Side-chain substitutions in a minibinder against a PsbP domain protein

The target, a PsbP C-terminal domain-containing protein from Cerasicoccus: MMFALGTVGAVNLPLAFFFDDPEDDREEAIEDAGEWSESDLVTVNRPGFTLQYPKDWRLATNQADYKPDSLFTIETPGSSHIVIEIFDAAPGMDVSGAMDDVLQALDGPAVETYSYGSFETWGNYKGVGKHLKGKIMSMIPGGCRVFAAVVPGTNKGILITEFYMSEDLPVALPGYDLISRTLVFK

The starting design, a 91-residue minibinder: MTVDELYERAMTVMEAAKAQLTIENTPEKILDAKEAGLQWLEAMEAEVIRTGDPEIIETSARRKLEVTDAFFNVLGAAVEKLSVDAYKEKN

Co-folded model of the target and the binder:
């Protein structure tokens, strides 16, 4: 019986889930949003870096953990936001280990993940990135993208955490991409 | 309890969780925060259904998103603490 029973096993619905790459959703959203007009952007200028974000978003300066040069959140008009952390990093720091620790806190506890993606670039930076797509609070479709890197030519590293609800995705992910492409260290 | 009171309990739990996670953050504590907030959200939803008022139903849909956004803020605090701890171990 080399055909009938084995052939039935070849049609596996669970394997179809492994081909779902949430990075494809991001790429489509960025493509659909198009380019930002310079007049629609706010520039953040700090001693160590500059970045831009959409003018109808908000830099959350009223948080107790806000550090203008090293730890801050930029909020979409919806219920999604990005956390940016800049830290001192020795040359050769292993960002993969830090990523594993962050993922233990997020995958399962924070996001009931049903789709996983990996990526190696965030804007102009090369590093380690993971995308968790799932449910938030057991009920709201959404996810997060986490990225860690050492910034070449500096003694700095970045840890980026993008949170999104799926209803905000067409605005959130393209805006996060804009932030990523405009973050420049001095 | 009223829908308003149940919503306020969910938000209060999220604020308390954020404060606790700056002191001790583990996957277990993040899960505890999620489950505590979800418990109050589920109680709120049961009360919304009992009232059957379309205005309360619409308001409560927005309130679920607000509690979820508060949980994102809890997660932001947890991720910050984890990255600081990882950096200290490397140095």
């Amino acid at each position: 019986m080399m055909f009938a029973l084995g052939t039935v096993g070849a049609v596996n619905l669970p394997l179809a889930f492994f081909f779902d790459d949430p990075e494809d959703d991001r790429e489509e959203a960025i493509e659909d949003a198009g380019e930002w007009s310079e007049s629609d952007l706010v520039t953040v200028n700090r001693p160590g870096f500059t970045l831009q974000y959409p003018k109808d978003w908000r830099l959350a300066t009223n948080q107790a953990d806000y550090k203008p040069d090293s730890l801050f959140t930029i909020e979409t008009p919806g219920s999604s936001h990005i956390v940016i952390e800049i830290f001192d990093a020795a040359p050769g720091m292993d960002v993969s280990g830090a990523m594993d620790d962050v993922l233990q806190a997020l995958d399962g506890p924070a996001v009931e993940t049903y789709s996983y993606g990996s990526f190696e670039t965030w804007g102009n930076y090369k590093g380690v990135g993971k995308h968790l797509k799932g449910k938030i609070m057991s009920m709201i479709p959404g996810g997060c993208r986490v990225f860690a890197a050492v910034v070449p030519g500096t003694n700095k590293g970045i840890l980026i955490t993008e949170f999104y609800m799926s209803e905000d995705l067409p605005v959130a992910l393209p805006g996060y991409d804009l932030i990523s492409r405009t973050l420049v260290f001095k | 309890m009223t829908v308003d009171e149940l919503y306020e309990r969910a938000m209060t739990v999220m604020e308390a969780a954020k404060a606790q996670l700056t002191i001790e953050n583990t996957p277990e504590k993040i899960l505890d925060a999620k489950e505590a907030g979800l418990q109050w959200l589920e109680a709120m939803e049961a009360e919304v259904i009992r009232t059957g008022d379309p205005e309360i139903i619409e308001t409560s849909a927005r309130r679920k998103l607000e509690v979820t956004d508060a949980f994102f803020n809890v997660l932001g605090a947890a991720v910050e603490k984890l990255s600081v701890d990882a950096y200290k171990e490397k140095n």

The binder's second and third helices lie against a largely nonpolar site. It includes target loop residues Pro109, Ala110, Ile136, Met137 and Ile140 and strand residues Phe163 and Met165, with polar groups such as Ser79, His81 and Glu112 nearby. Every structure here, and every reported effect on binding, comes from computation rather than experiment.

Each candidate carries one substitution in the binder and is compared with the working design, the best so far.

1. What is the binding outcome of K34M? Prediction: a large reduction. Lys34, on binder helix 2, forms a salt bridge with target Glu112 and rests against Met137. With methionine, the binder has no reliable modelled placement. Methionine is similarly long but uncharged, so the missing charge pair is the likely cause.

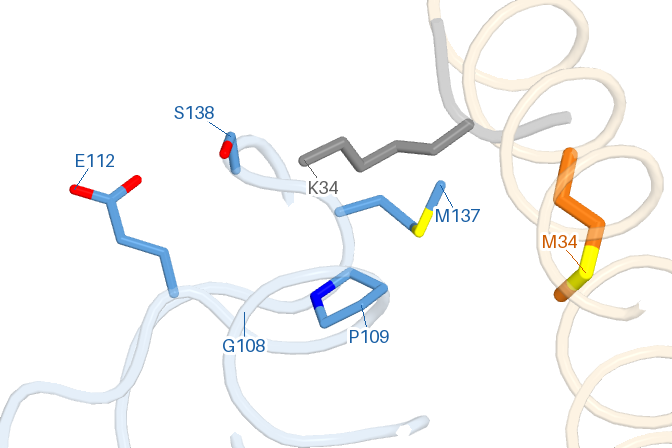
K34M, with the old side chain gray, the new one orange, and target residues including Glu112 and Met137 blue. In every panel, a dashed line is a polar contact in that particular model; the text follows the consensus of the predictions, so the two can differ.

2. Does T68W affect how the binder binds the target? Prediction: it seems to, and binding weakens sharply. Thr68, on binder helix 3, sits among target Ile136, Met137, Ile140 and Met165. The tryptophan candidate yields no trustworthy complex, probably because its double ring is too large for that space.

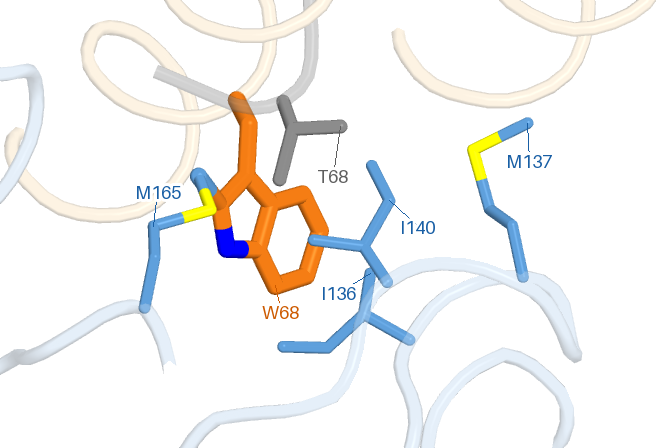
T68W with target Ile136, Met137, Ile140 and Met165.

3. Does F71V make this a weaker binder? Prediction: yes, much weaker. Binder Phe71 lies against target Ala110, Ile136 and Met137. How the valine candidate sits is uncertain, but such a short side chain presumably cannot span the same patch.

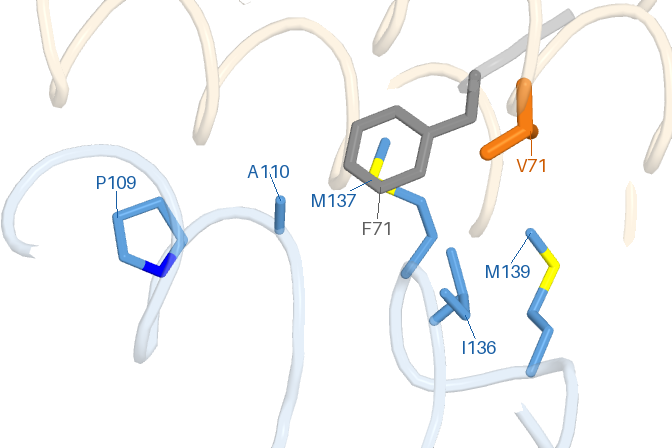
F71V with target Ala110, Ile136 and Met137.

4. Is the F71D candidate going to bind worse? Prediction: yes, far worse. Again no dependable arrangement emerges. Aspartate removes the ring and brings a charge to nonpolar surroundings. Together with the valine result, this suggests that the position needs hydrophobic bulk.

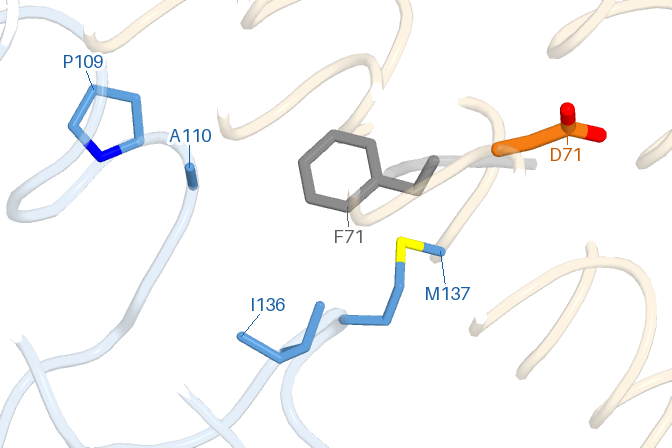
F71D laid onto the earlier design's pose, with target Pro109, Ala110, Ile136 and Met137.

5. What happens to binding with D69S? Prediction: it increases. Binder Asp69 simply touches target Ser79, whereas serine keeps that contact and adds a hydrogen bond to the Ser79 backbone. A small hydroxyl, able to donate as well as accept such bonds, may suit this loop better than a carboxylate. D69S joins the working design.

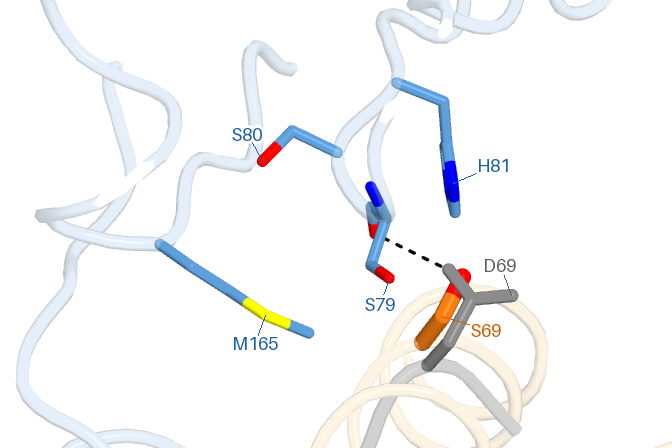
D69S with target Ser79, Ser80, His81 and Met165.

6. What is the binding outcome of L31F? Prediction: no meaningful shift. Leucine and phenylalanine both meet target Pro109, so the ring finds no new partner. Binder Leu38 gains a contact with target Ser138 to no evident benefit, and Leu31 stays.

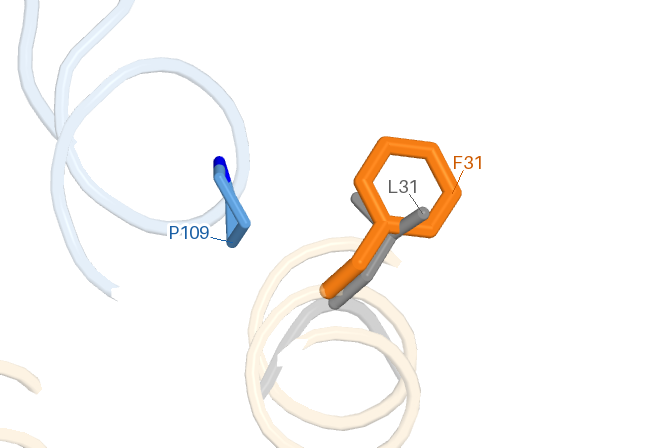
L31F beside target Pro109.

7. Does S83V affect binding? Prediction: it doesn't appear to. In this comparison, binder Ser83 only grazes target Glu85 and Leu159. Valine settles against Leu159, while binder Glu80 comes up against target Glu85. A small nonpolar gain may be offset by bringing two acids together. Ser83 is retained.

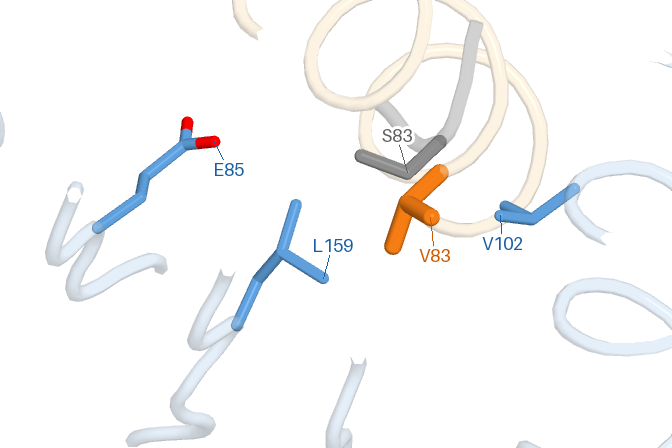
S83V with target Glu85, Val102 and Leu159.

8. Does N73Y make this a weaker binder? Prediction: no, a much stronger one. Binder Asn73 scarcely reaches target Gln63 and His81. Tyrosine lies against both, contacts target Thr73 and hydrogen-bonds to Glu75, so a long ring with a polar tip seems well matched to this polar patch. Among other shifts, binder Lys88 gains a salt bridge with target Glu85. N73Y is carried forward.

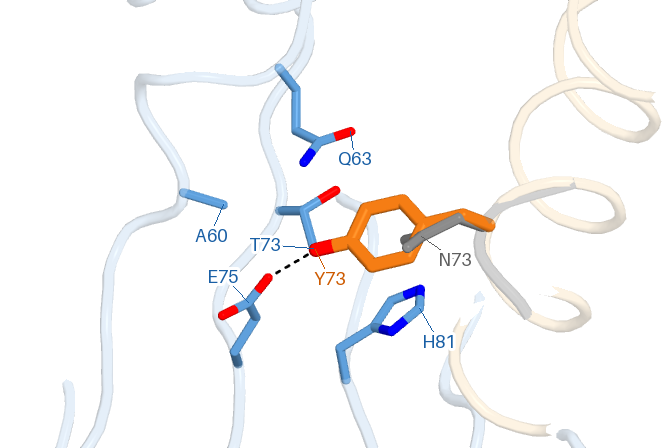
N73Y with target Gln63, Thr73, Glu75 and His81.

9. Is the T68A candidate going to bind worse? Prediction: yes, worse. Alanine keeps the contact with target Met165 but loses Ile136, Met137 and Ile140, and binder Phe71 also parts from Ile136. Since tryptophan fares badly too, the space appears to suit a side chain of about threonine's size.

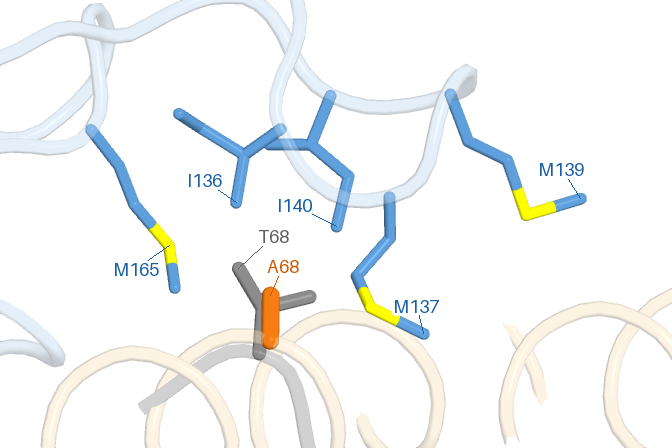
T68A with target Ile136, Met137, Ile140 and Met165.

10. What happens to binding with Y73S? Prediction: it decreases greatly. Serine merely brushes target His81, giving up the contacts with target Gln63 and Thr73 and the hydrogen bond to Glu75. A hydroxyl seems of little use here without the ring that extends its reach.

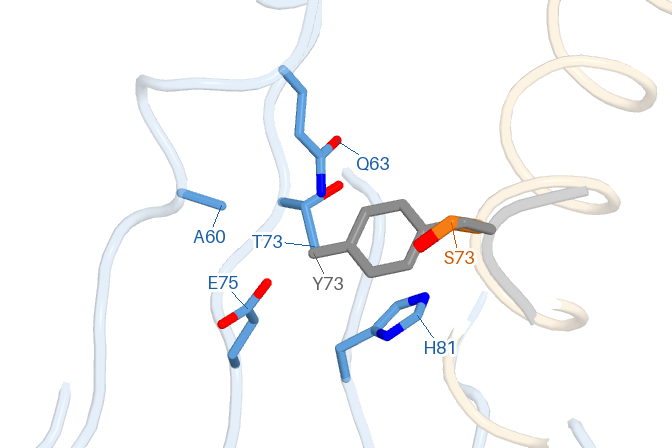
Y73S with target Gln63, Thr73, Glu75 and His81.

11. What is the binding outcome of Y73A? Prediction: a large reduction. Of tyrosine's contacts, only a faint one with target His81 remains. Alanine generally favors a helix, but that apparently cannot make up for leaving this patch uncovered.

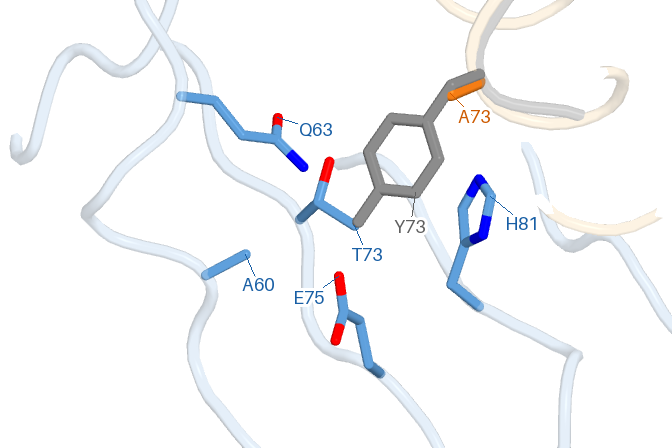
Y73A with target Gln63, Thr73, Glu75 and His81.

12. Does V67I affect binding? Prediction: it seems to, and binding weakens. Both side chains make only glancing contact with target Met137. Farther away, binder Tyr87 loses its hold on target Val95 while other contacts form. These mixed changes do not clearly explain the result.

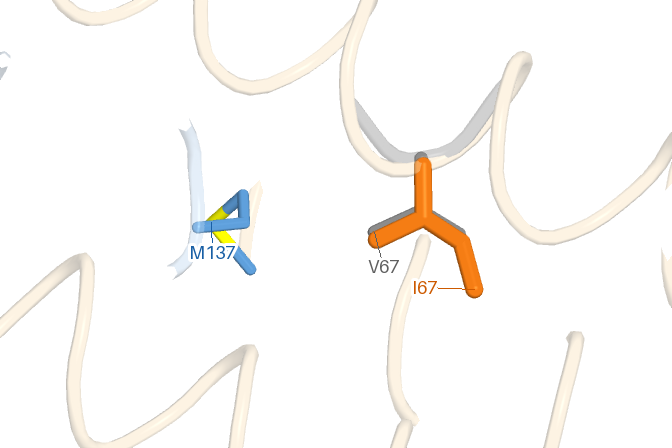
V67I beside target Met137.

13. Does F72M make this a weaker binder? Prediction: yes, weaker. Binder Phe72 nestles among target His81, Ile136, Phe163, Tyr164 and Met165. Methionine keeps all of these except Tyr164, but a flexible chain probably fills this partly aromatic site less well than a flat, rigid ring.

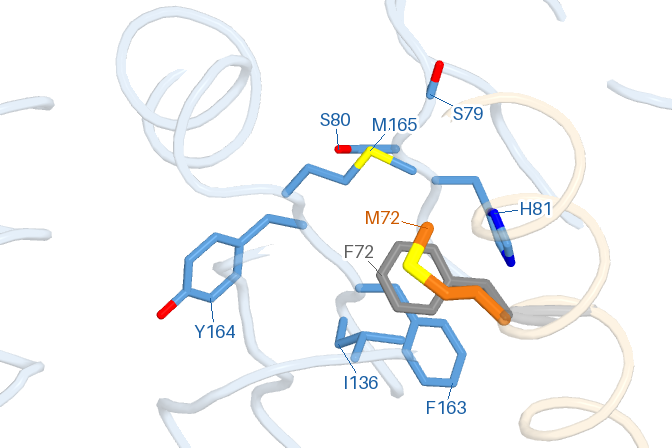
F72M with target His81, Ile136, Phe163, Tyr164 and Met165.

14. Is the N91Y candidate going to bind worse? Prediction: yes, worse. Asn91, the binder's last residue, hydrogen-bonds to the backbone of target Asp88. Tyrosine instead touches Met93 and bonds to the backbone of Asp94. Meanwhile binder Tyr87 loses target Val95 and Leu159, so the new contacts may cost more than they return.

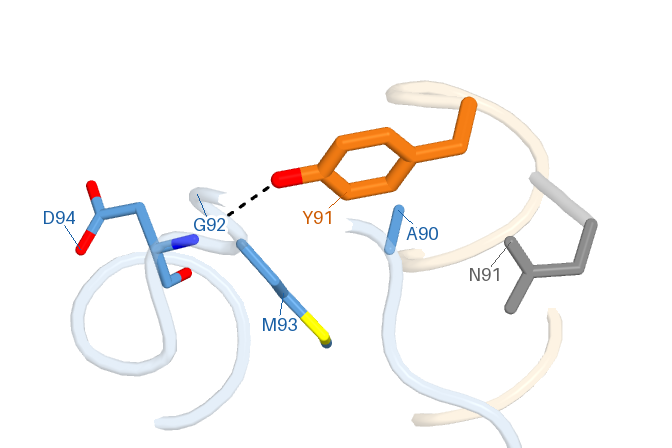
N91Y, with the old binder laid onto the new pose, near target Met93 and Asp94.

15. What happens to binding with L75V? Prediction: it stays about the same. Valine loses leucine's contact with target Leu106 but keeps Ala110 and Phe163, which seems to be enough. The working design keeps Leu75.

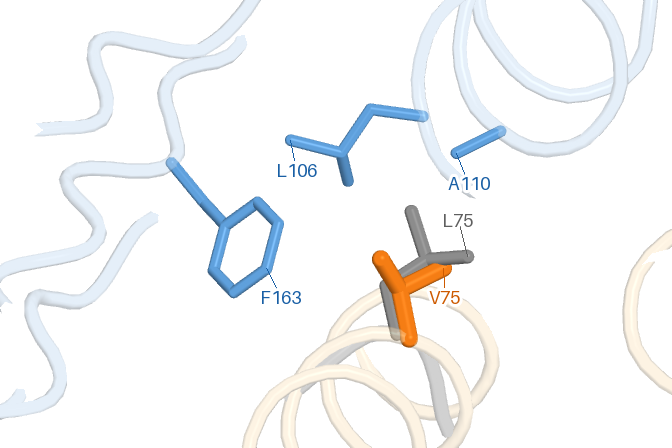
L75V with target Leu106, Ala110 and Phe163.

16. What is the binding outcome of Y73V? Prediction: a large reduction. Valine hardly meets target His81 and loses tyrosine's other partners, including Glu75. As with serine and alanine, the likely problem is reach, which a short side chain lacks whether polar or nonpolar.

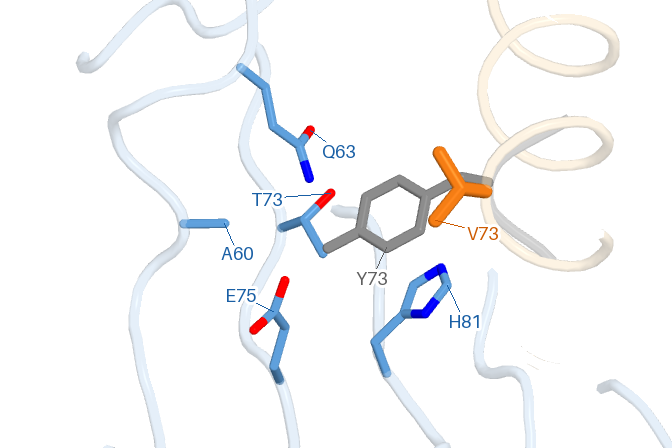
Y73V with target Gln63, Thr73, Glu75 and His81.

17. Does P27I affect binding? Prediction: it seems to, and binding improves. Pro27, on binder helix 2, only skims target Ala105 and Pro109, while isoleucine sits against both. Contacts also shift along the helix: binder Leu38 gains target Ser138 and Met139, and target Met137 gains binder Leu41 while losing Lys34. Fuller nonpolar packing plausibly accounts for the gain. P27I is kept.

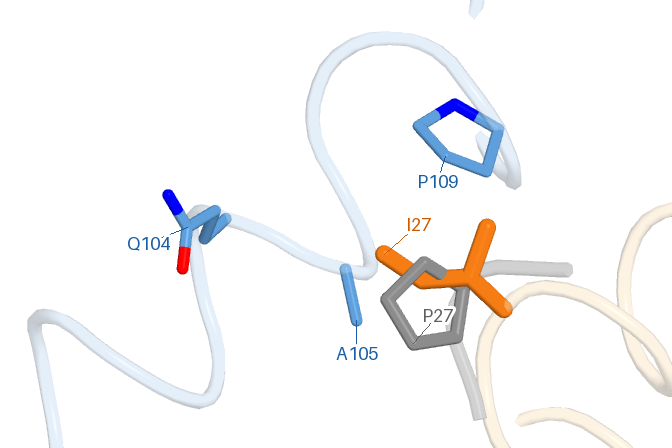
P27I with target Gln104, Ala105 and Pro109.

The best design overall is P27I+D69S+N73Y, which is predicted to bind far better than the start.

Its sequence: MTVDELYERAMTVMEAAKAQLTIENTIEKILDAKEAGLQWLEAMEAEVIRTGDPEIIETSARRKLEVTSAFFYVLGAAVEKLSVDAYKEKN

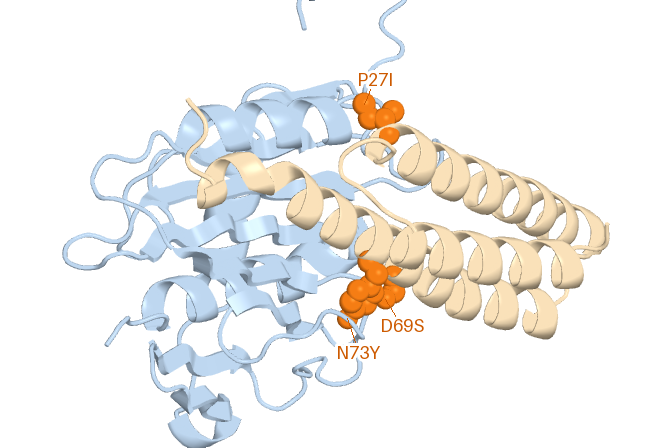
The whole final complex, with the target pale blue, the binder pale orange and the side chains of P27I+D69S+N73Y as orange spheres.

The predictions favor a binder whose third helix presents large rings to the target. Binder Phe71 covers target Ile136 and Met137, and binder Phe72 fills the site around target His81, Phe163 and Met165. Binder Tyr73 gives the largest predicted gain, apparently by combining a broad contact surface with a hydrogen bond to target Glu75. Beside these rings, compact side chains are favored: threonine at 68, and serine at 69 against target Ser79. On helix 2, the predictions favor lysine at 34 to pair with target Glu112, and isoleucine at 27 to cover target Ala105 and Pro109.

The changes to avoid, on these predictions, are removing the charge at 34, replacing the rings at 71, 72 or 73 with smaller or more flexible groups, and making 68 either very large or very small. Extra bulk is no general remedy, since isoleucine at 67 and tyrosine at 91 both lower predicted binding. Positions 31, 75 and 83 tolerate the nonpolar alternatives tried, with no predicted advantage.